The starting design is an 80-residue minibinder that lays its first and third helices along a helical stretch near the C-terminus of its target, V-type proton ATPase subunit G from Gossypium. None of the binders described here has been made or assayed, and every structure and binding effect is computed.

Target sequence: MDSFKGQGGIQMLLTAEQEAQHIVSSARNLKMARLKQAKEEAEKDVALFRSQMETEYQKKISESSGSSGNTVKRLEEETDKKIKALTKSTSIVSKEIIEMLMKHVTSVKI

Starting binder: SKIKLVKILLKLAKVAPKIIKAIQNLDADEAEKNLKEFKDLSDEFAEESDDEDADTIATIDYIYDMLSTNKDKLKEILAQ

Folding the sequences together gives this model.
């Protein structure tokens, strides 16, 4: 009787809508927390990669500084190598980036 | 709306190659300009999205970090 009385029935529907909103909000909060954790883990991995690349770069600079008479020429050659490596790396990354984005475009259905 | 989300993703797919091209052309200013546009689109996607788009948001953030890292490498090379 309470579910189908005029004001009682409307009140039961409003209460059910509020509970549904609470469930959705709680699910959203949990999903946001999981996303934040995944983002923090990804940021940590990127920071570790940057740290390792910087360490490797400093090692290469130290190893090549033993030839004092040709230091300027060697730095110019290393700069050219870094530019070429950057160009090659960005070409590979460009292909991967487009593939990742287009995969998500096709995943947005309906 | 999902149509708007798709449009934003397509815009991101157009801007990312511009950032790469600018880096390859040793143009750090152009790379940074387009990286800011990418970030603005990423923020717009996050505002328009909901819980089911979380994986896509994480992918966009990962791509931003990769592009930003390569722009920073370019700036370091140019500064030496």
């Amino acid at each position: 009787m309470d579910s189908f009385k005029g004001q009682g029935g409307i009140q039961m529907l409003l209460t059910a809508e509020q509970e549904a909103q609470h469930i959705v909000s709680s699910a959203r909060n949990l999903k946001m927390a999981r996303l934040k954790q995944a983002k923090e883990e990804a940021e940590k991995d990127v920071a570790l990669f940057r740290s390792q690349m910087e360490t490797e770069y400093q090692k290469k600079i130290s190893e090549s500084s033993g030839s004092s008479g040709n230091t300027v020429k060697r730095l110019e050659e290393e700069t050219d190598k870094k530019i070429k490596a950057l160009t090659k790396s960005t070409s590979i990354v460009s292909k991967e980036i487009i593939e990742m984005l287009m995969k998500h475009v096709t995943s947005v259905k309906i | 709306s999902k149509i708007k989300l798709v449009k934003i993703l397509l815009k991101l797919a157009k801007v990312a190659p511009k950032i790469i091209k600018a880096i390859q052309n040793l143009d750090a200013d152009e790379a940074e300009k387009n990286l800011k546009e990418f970030k603005d689109l990423s923020d717009e996607f996050a505002e328009e999205s909901d819980d089911e788009d979380a994986d896509t948001i994480a992918t966009i953030d990962y791509i931003y970090d990769m592009l930003s890292t390569n722009k920073d490498k370019l700036k370091e090379i140019l500064a030496q």

The binder's first helix runs from target Val108, past Val105, Leu101 and Ile98, to Leu86, with binder Gln24 hydrogen bonding to target Thr90, Ser91 and the Thr87 backbone. The third helix hydrogen bonds to target His104 through Thr56 and Thr59, then follows target Met100, Ile97 and Val93 toward Lys82. This design is the initial template. Each mutant is compared with the current template and replaces it only if favored.

The mutant K2Q, L26Y, I57L is disfavored by the calculation. In the template, binder Lys2 rests against target Val108 and binder Leu26 against target Ile83. The mutant cannot be placed reliably, so its contacts offer no explanation.

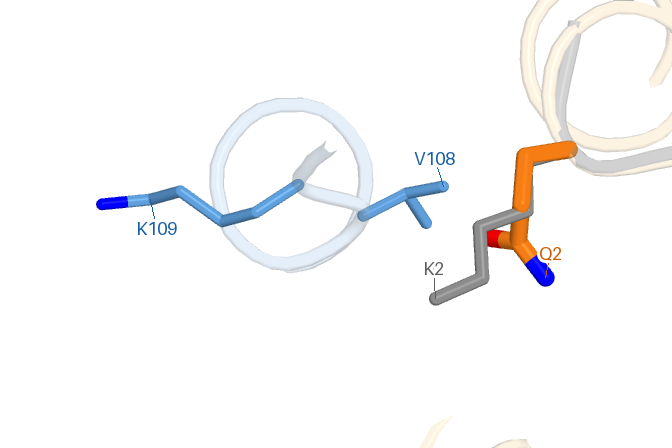
K2Q overlaid on the template pose near target Val108 and Lys109, with the old side chain gray, the new one orange and target residues blue. The close-ups each come from a single predicted structure, whose polar contacts are dashed; a bond that most other predictions lack is treated as absent in the text.

Combining K2W, A13L and I20N gives a predicted loss. No dependable pose emerges. Asparagine may be a poor replacement for the nonpolar surface that binder Ile20 presents to target Thr90 and Ser94, but the substitutions cannot be judged separately.

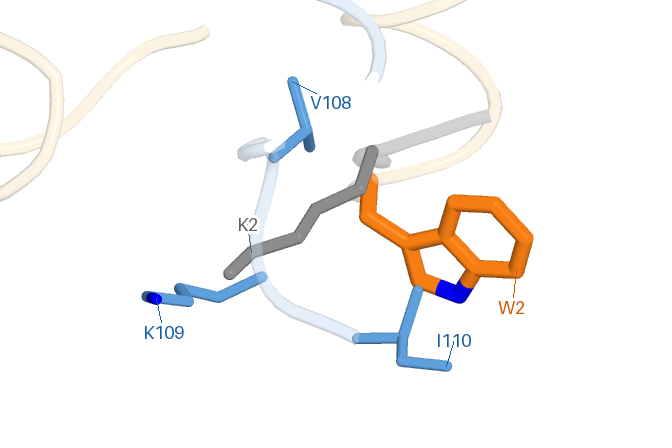
K2W beside target Val108, Lys109 and Ile110.

K2Q, L26F and Y62I together are disfavored. Binder Tyr62 lies against target Met100, and isoleucine would remove a ring well suited to methionine's sulfur. With the mutant's placement uncertain, this is only one possible cause.

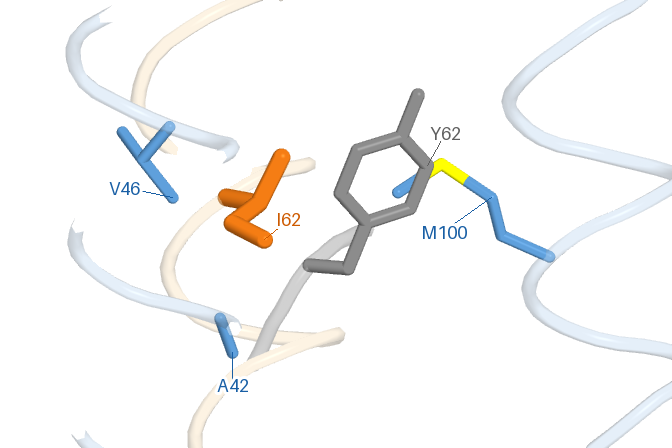
Y62I with target Ala42, Val46 and Met100.

A16L with I57M brings a predicted loss. Binder Ala16 and Ile57 only graze target Ile97 and Leu35, respectively, and the longer side chains come with no trustworthy pose to interpret.

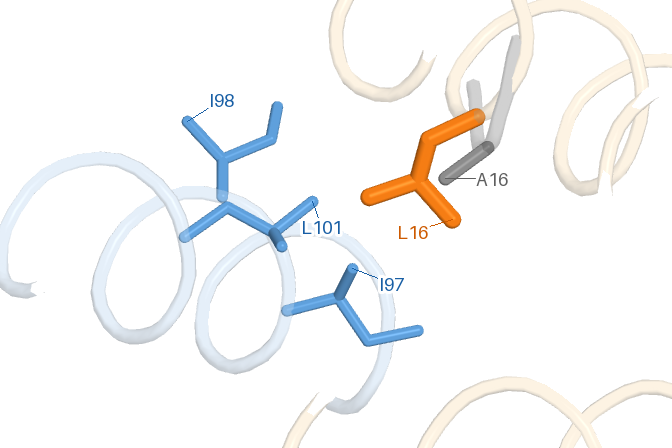
A16L overlaid on the template pose near target Ile97, Ile98 and Leu101.

The mutant I3E, A13L, I19T is favored by the calculation and becomes the template. Binder Glu3 forms a salt bridge with target Lys31, where isoleucine had no steady partner. Binder Leu13 keeps alanine's contact with target Leu101 and also reaches Met102, while position 19 stays off the interface. The pose shifts, adding contacts with target Leu35 and Ala38 but parting binder Leu10 from target Met102 and binder Pro17 from target Ile98. Both the charge pair and the fuller hydrophobic packing may contribute.

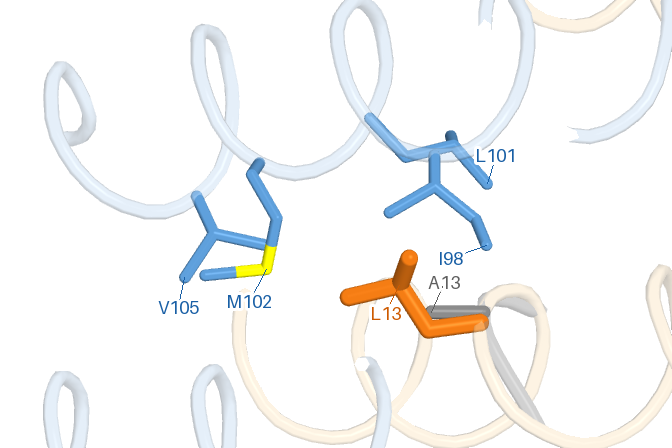
A13L among target Ile98, Leu101, Met102 and Val105.

V6L with I20M is disfavored. Both larger side chains extend their reach, binder Leu6 to target Val105 and binder Met20 to target Val93. However, binder Lys2 leaves target Val108, and binder Gln24 loses its hydrogen bonds to target Thr87 and Thr90. The added bulk seems to cost more elsewhere than it earns locally.

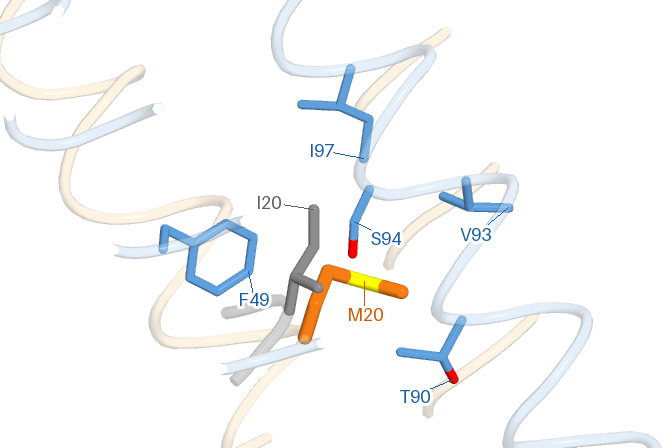
I20M with target Thr90, Val93, Ser94 and Ile97.

A large predicted loss follows from N70M with L74F. In the template, binder Asn70 hydrogen bonds to target Ser89, and binder Leu74 sits against target Leu86. Methionine would give up that bond and phenylalanine might crowd the site, though there is no reliable pose to check.

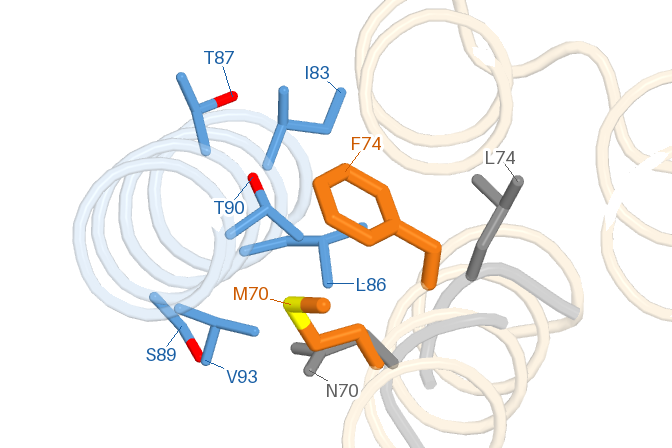
N70M and L74F overlaid on the template pose near target Leu86, Ser89 and Thr90.

E3L, L9T and N25V are strongly disfavored as a set. The binding mode is unresolved, but the substitutions remove the charge paired with target Lys31 and shorten the side chain covering target His104 and Val105. Either could matter.

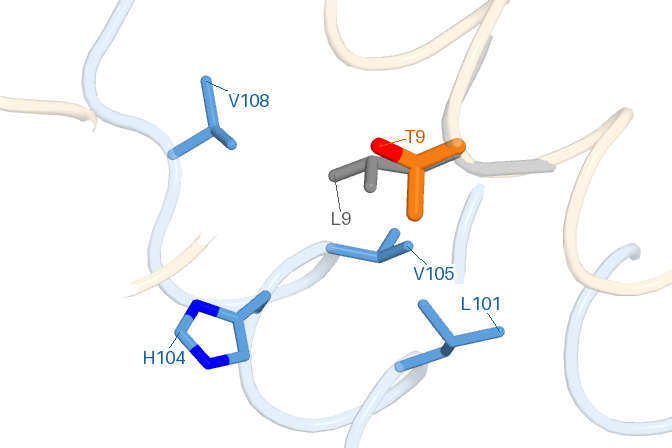
L9T overlaid on the template pose near target Leu101, His104, Val105 and Val108.

For I20V with D55N, the calculation predicts a loss. Binder Val20 still meets target Thr90 and Ser94, and position 55 still only brushes target His104. The cause may lie farther away, since the salt bridge to target Lys31, the packing against Ala38 and a hydrogen bond to Lys82 all disappear.

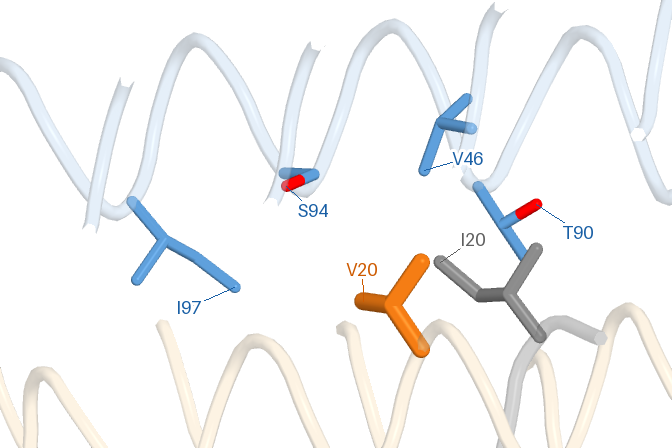
I20V with target Val46, Thr90, Ser94 and Ile97.

T59S with N70E yields a predicted gain, and both pass into the template. Binder Ser59 keeps the hydrogen bond to target His104 while releasing Met100. Binder Glu70, longer than asparagine, keeps the bond to target Ser89 and trades contact with Leu86 for Val93. Binder Lys73 now also bonds to that serine, and binder Ile23 and Met66 pick up target Thr90 and Glu96, respectively, although binder Val6 leaves target Leu35. The richer network around the serine is a plausible source of the gain, but neither substitution is isolated.

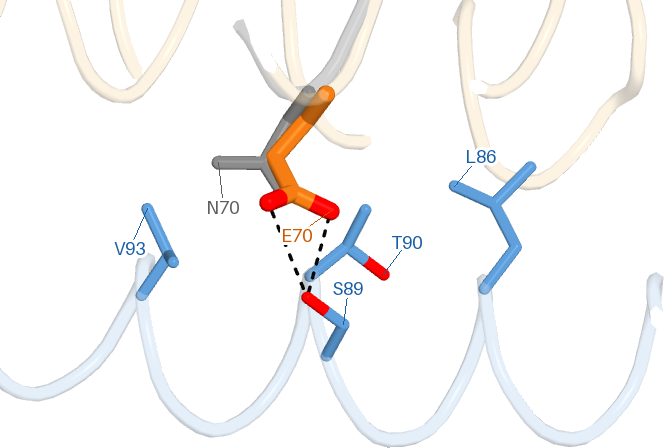
N70E beside target Leu86, Ser89, Thr90 and Val93.

The mutant E3A, T19I, K73Q suffers a large predicted loss. Binder Ala3 cannot pair with target Lys31, and binder Gln73 scarcely reaches target Leu86 and Ser89, both of which lysine engaged. Binder Glu70 gains hydrogen bonds to target Thr90, while binder Gln24 loses its bonds there and to target Thr87. Removing the charged side chains probably loosens both ends of the interface.

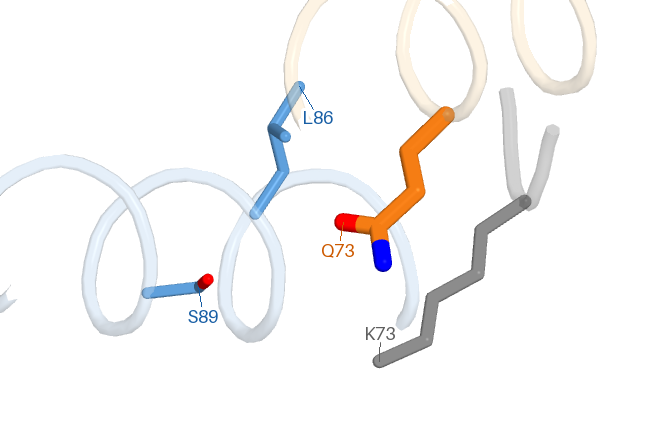
K73Q beside target Leu86 and Ser89.

E70D with I77T is strongly disfavored. Aspartate keeps the charge but may be too short to span target Ser89 and Val93, and threonine offers less nonpolar surface to target Lys82, Ile83 and Leu86. Both readings rest on the template, because the mutant has no settled pose.

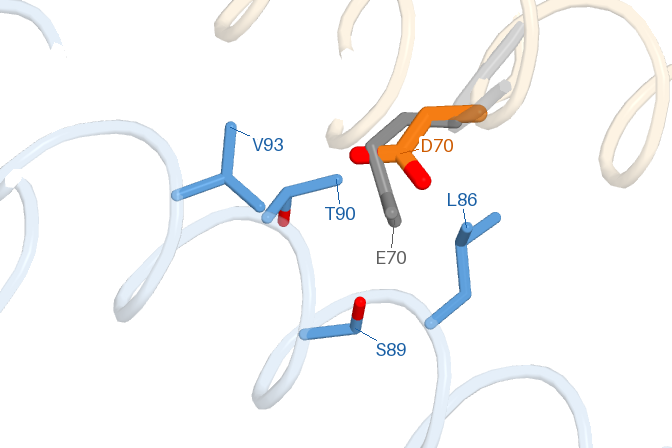
E70D overlaid on the template pose near target Ser89, Thr90 and Val93.

E3I, I57V and E70N produce a predicted loss. Binder positions 3 and 70 revert to their starting residues, and the salt bridge to target Lys31 goes. Binder Asn70 still bonds to target Ser89, but the contacts that binder Ile23, Met66 and Lys73 gained alongside Glu70 vanish, suggesting that glutamate helps position its neighbors.

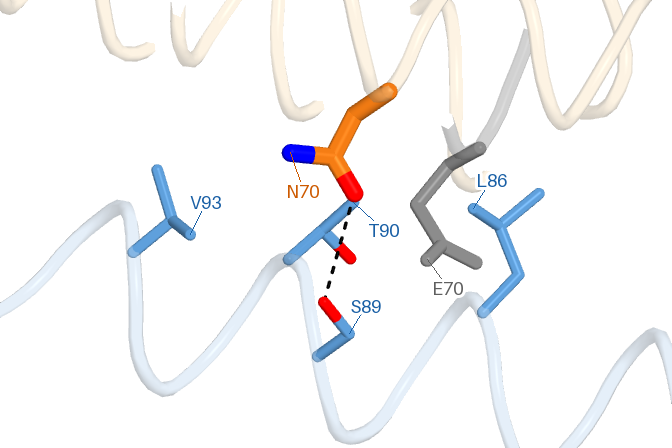
E70N beside target Leu86, Ser89, Thr90 and Val93.

The calculation strongly disfavors I23M, E70A and K73E in combination. Alanine cannot make a side-chain hydrogen bond to target Ser89, and that serine's other partner, at binder position 73, has its charge reversed. Disruption there is plausible, though the modelled complex is too uncertain to show it.

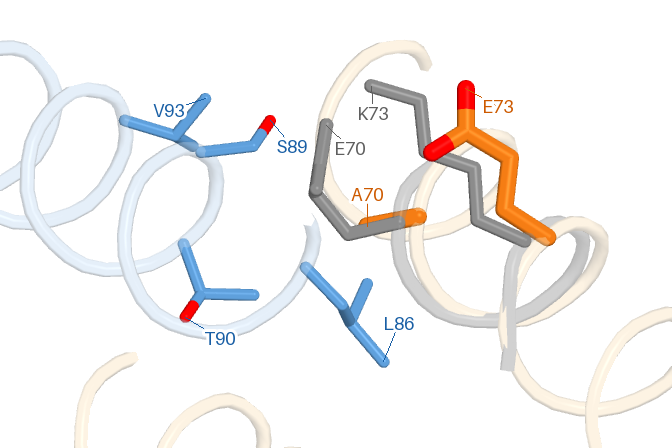
E70A and K73E overlaid on the template pose near target Leu86, Ser89 and Thr90.

S59F with E70V gives a large predicted loss. No credible pose results. Both substitutions put nonpolar groups where the template has hydrogen bonds, presumably leaving target His104 and Ser89 less well satisfied.

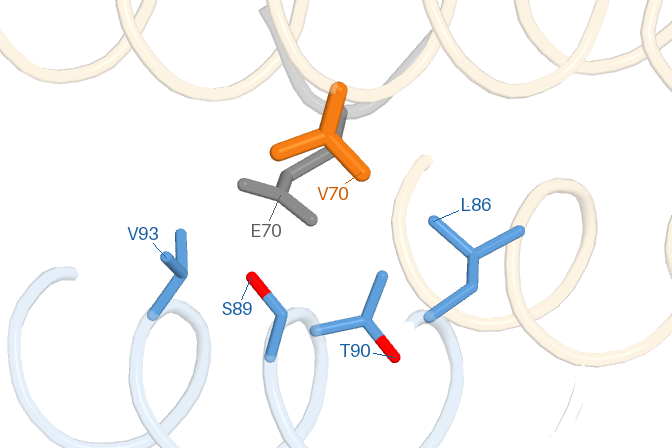
E70V overlaid on the template pose near target Ser89, Thr90 and Val93.

The mutant E3L, E70D, Q80H is heavily disfavored. It removes the charge facing target Lys31, shortens the acid facing Ser89 and replaces the glutamine bonded to Lys82. Its placement is unreliable, and the loss cannot be divided among these changes.

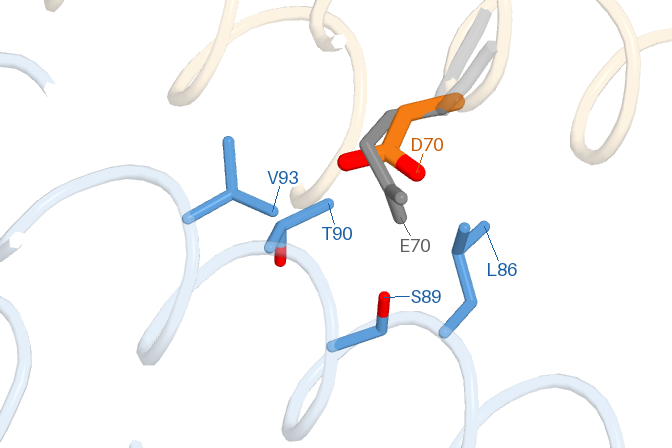
E70D overlaid on the template pose beside target Leu86, Ser89, Thr90 and Val93.

P17L with K21D is favored, and this mutant becomes the template. Binder Pro17 had been touching target Phe49, whereas leucine lies against Ile98 in the target's main hydrophobic strip. Binder Ala16 and Ile20 gain target Ile97 and Val93, respectively, while binder Leu12 leaves target Leu101. Leucine may help both by packing and by replacing a proline within a helix. Binder Asp21 has no steady target contact, though an indirect contribution remains possible.

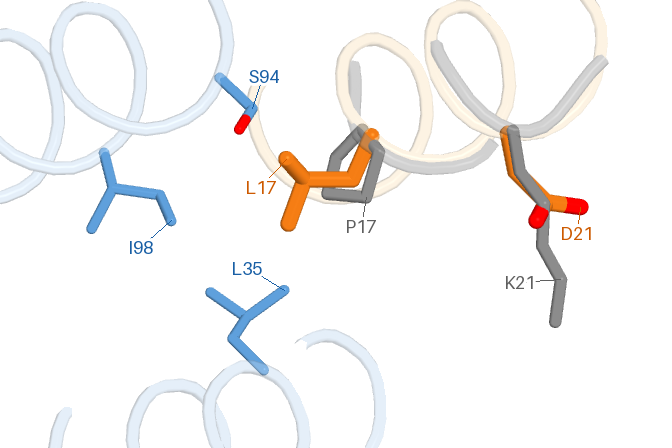
P17L and K21D with target Leu35, Ser94 and Ile98.

I60L with M66Y leads to a predicted loss. Binder position 60 remains marginal, while Tyr66 gives up target Glu96 and hydrogen bonds to Ser89 and the Thr90 backbone. New contacts also appear with target Val46, Lys60 and Thr87, but binder Ala16, Ile20 and Ile23 lose target Ile97, Val93 and Thr90, respectively. The added bonds apparently do not repay the lost packing.

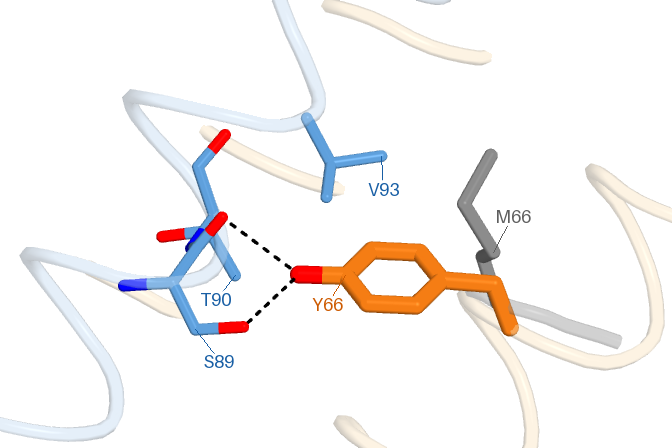
M66Y beside target Ser89, Thr90 and Val93.

L13T, M66L and E70Q are together disfavored by the calculation. Binder Thr13 only skims target Ile98, Leu101 and Met102, which leucine covered. Binder Leu66 exchanges target Glu96 for Ile97, and binder Gln70 bonds to target Ser89 and Thr90 but no longer lies against Val93. Binder Ala16 and Ile20 also lose packing, so thinner hydrophobic contact is a likely cause.

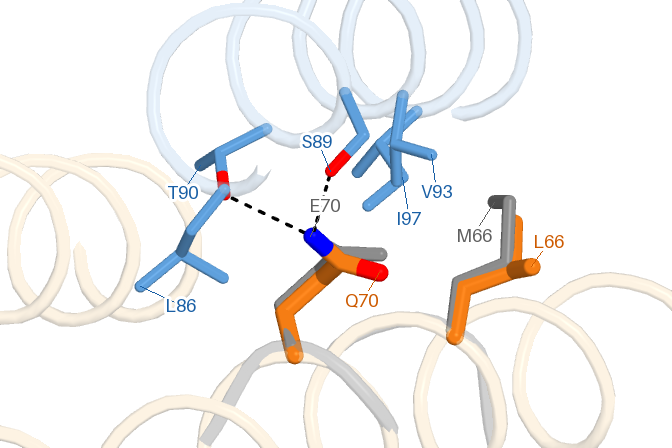
E70Q and M66L with target Ser89, Thr90, Val93 and Ile97.

The best design therefore carries I3E, A13L, P17L, I19T, K21D, T59S and N70E. The calculation strongly favors it over the starting design and models its interface with confidence.

Final binder: SKEKLVKILLKLLKVALKTIDAIQNLDADEAEKNLKEFKDLSDEFAEESDDEDADTIASIDYIYDMLSTEKDKLKEILAQ

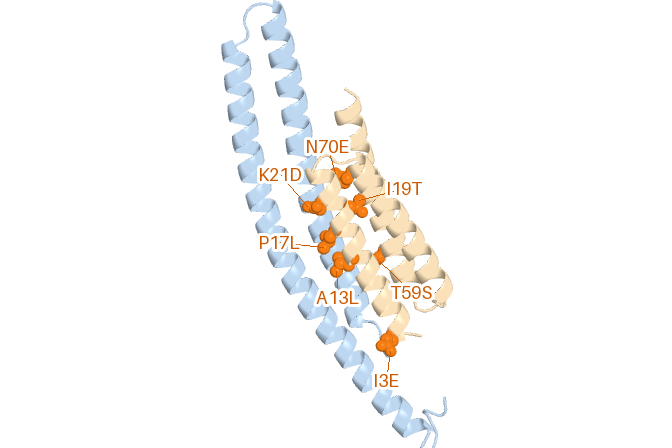
The whole final complex, with the target pale blue, the binder pale orange and side chains that differ from the start as orange spheres.

The predictions favor a binder that covers the target's hydrophobic strip, from Ile83 to Val108, with mostly aliphatic side chains. Binder leucines 9, 10, 13 and 17 cover target Ile98 through Val105, while binder Tyr62, Ile63 and Leu67 meet target Ile97 through Leu101. Binder Ile20, Ile23, Met66, Leu74 and Ile77 continue the packing toward target Ile83.

They also favor polar partners for the polar groups along that strip: binder Thr56 and Ser59 for target His104, binder Gln24 for target Thr90 and Ser91, and binder Glu70 with Lys73 for target Ser89. Every mutant that replaces binder Glu70 or Glu3 is disfavored, although the salt bridge that Glu3 makes in earlier templates is not among the final design's contacts.

The changes to avoid, on these predictions, are nonpolar replacements for the hydrogen-bonding residues, small polar side chains at binder packing positions 9, 13, 20 and 77, and added bulk that wins local contacts while displacing others. Because every mutant combines substitutions, these preferences are inferred from the overall pattern, and none is established for a single position.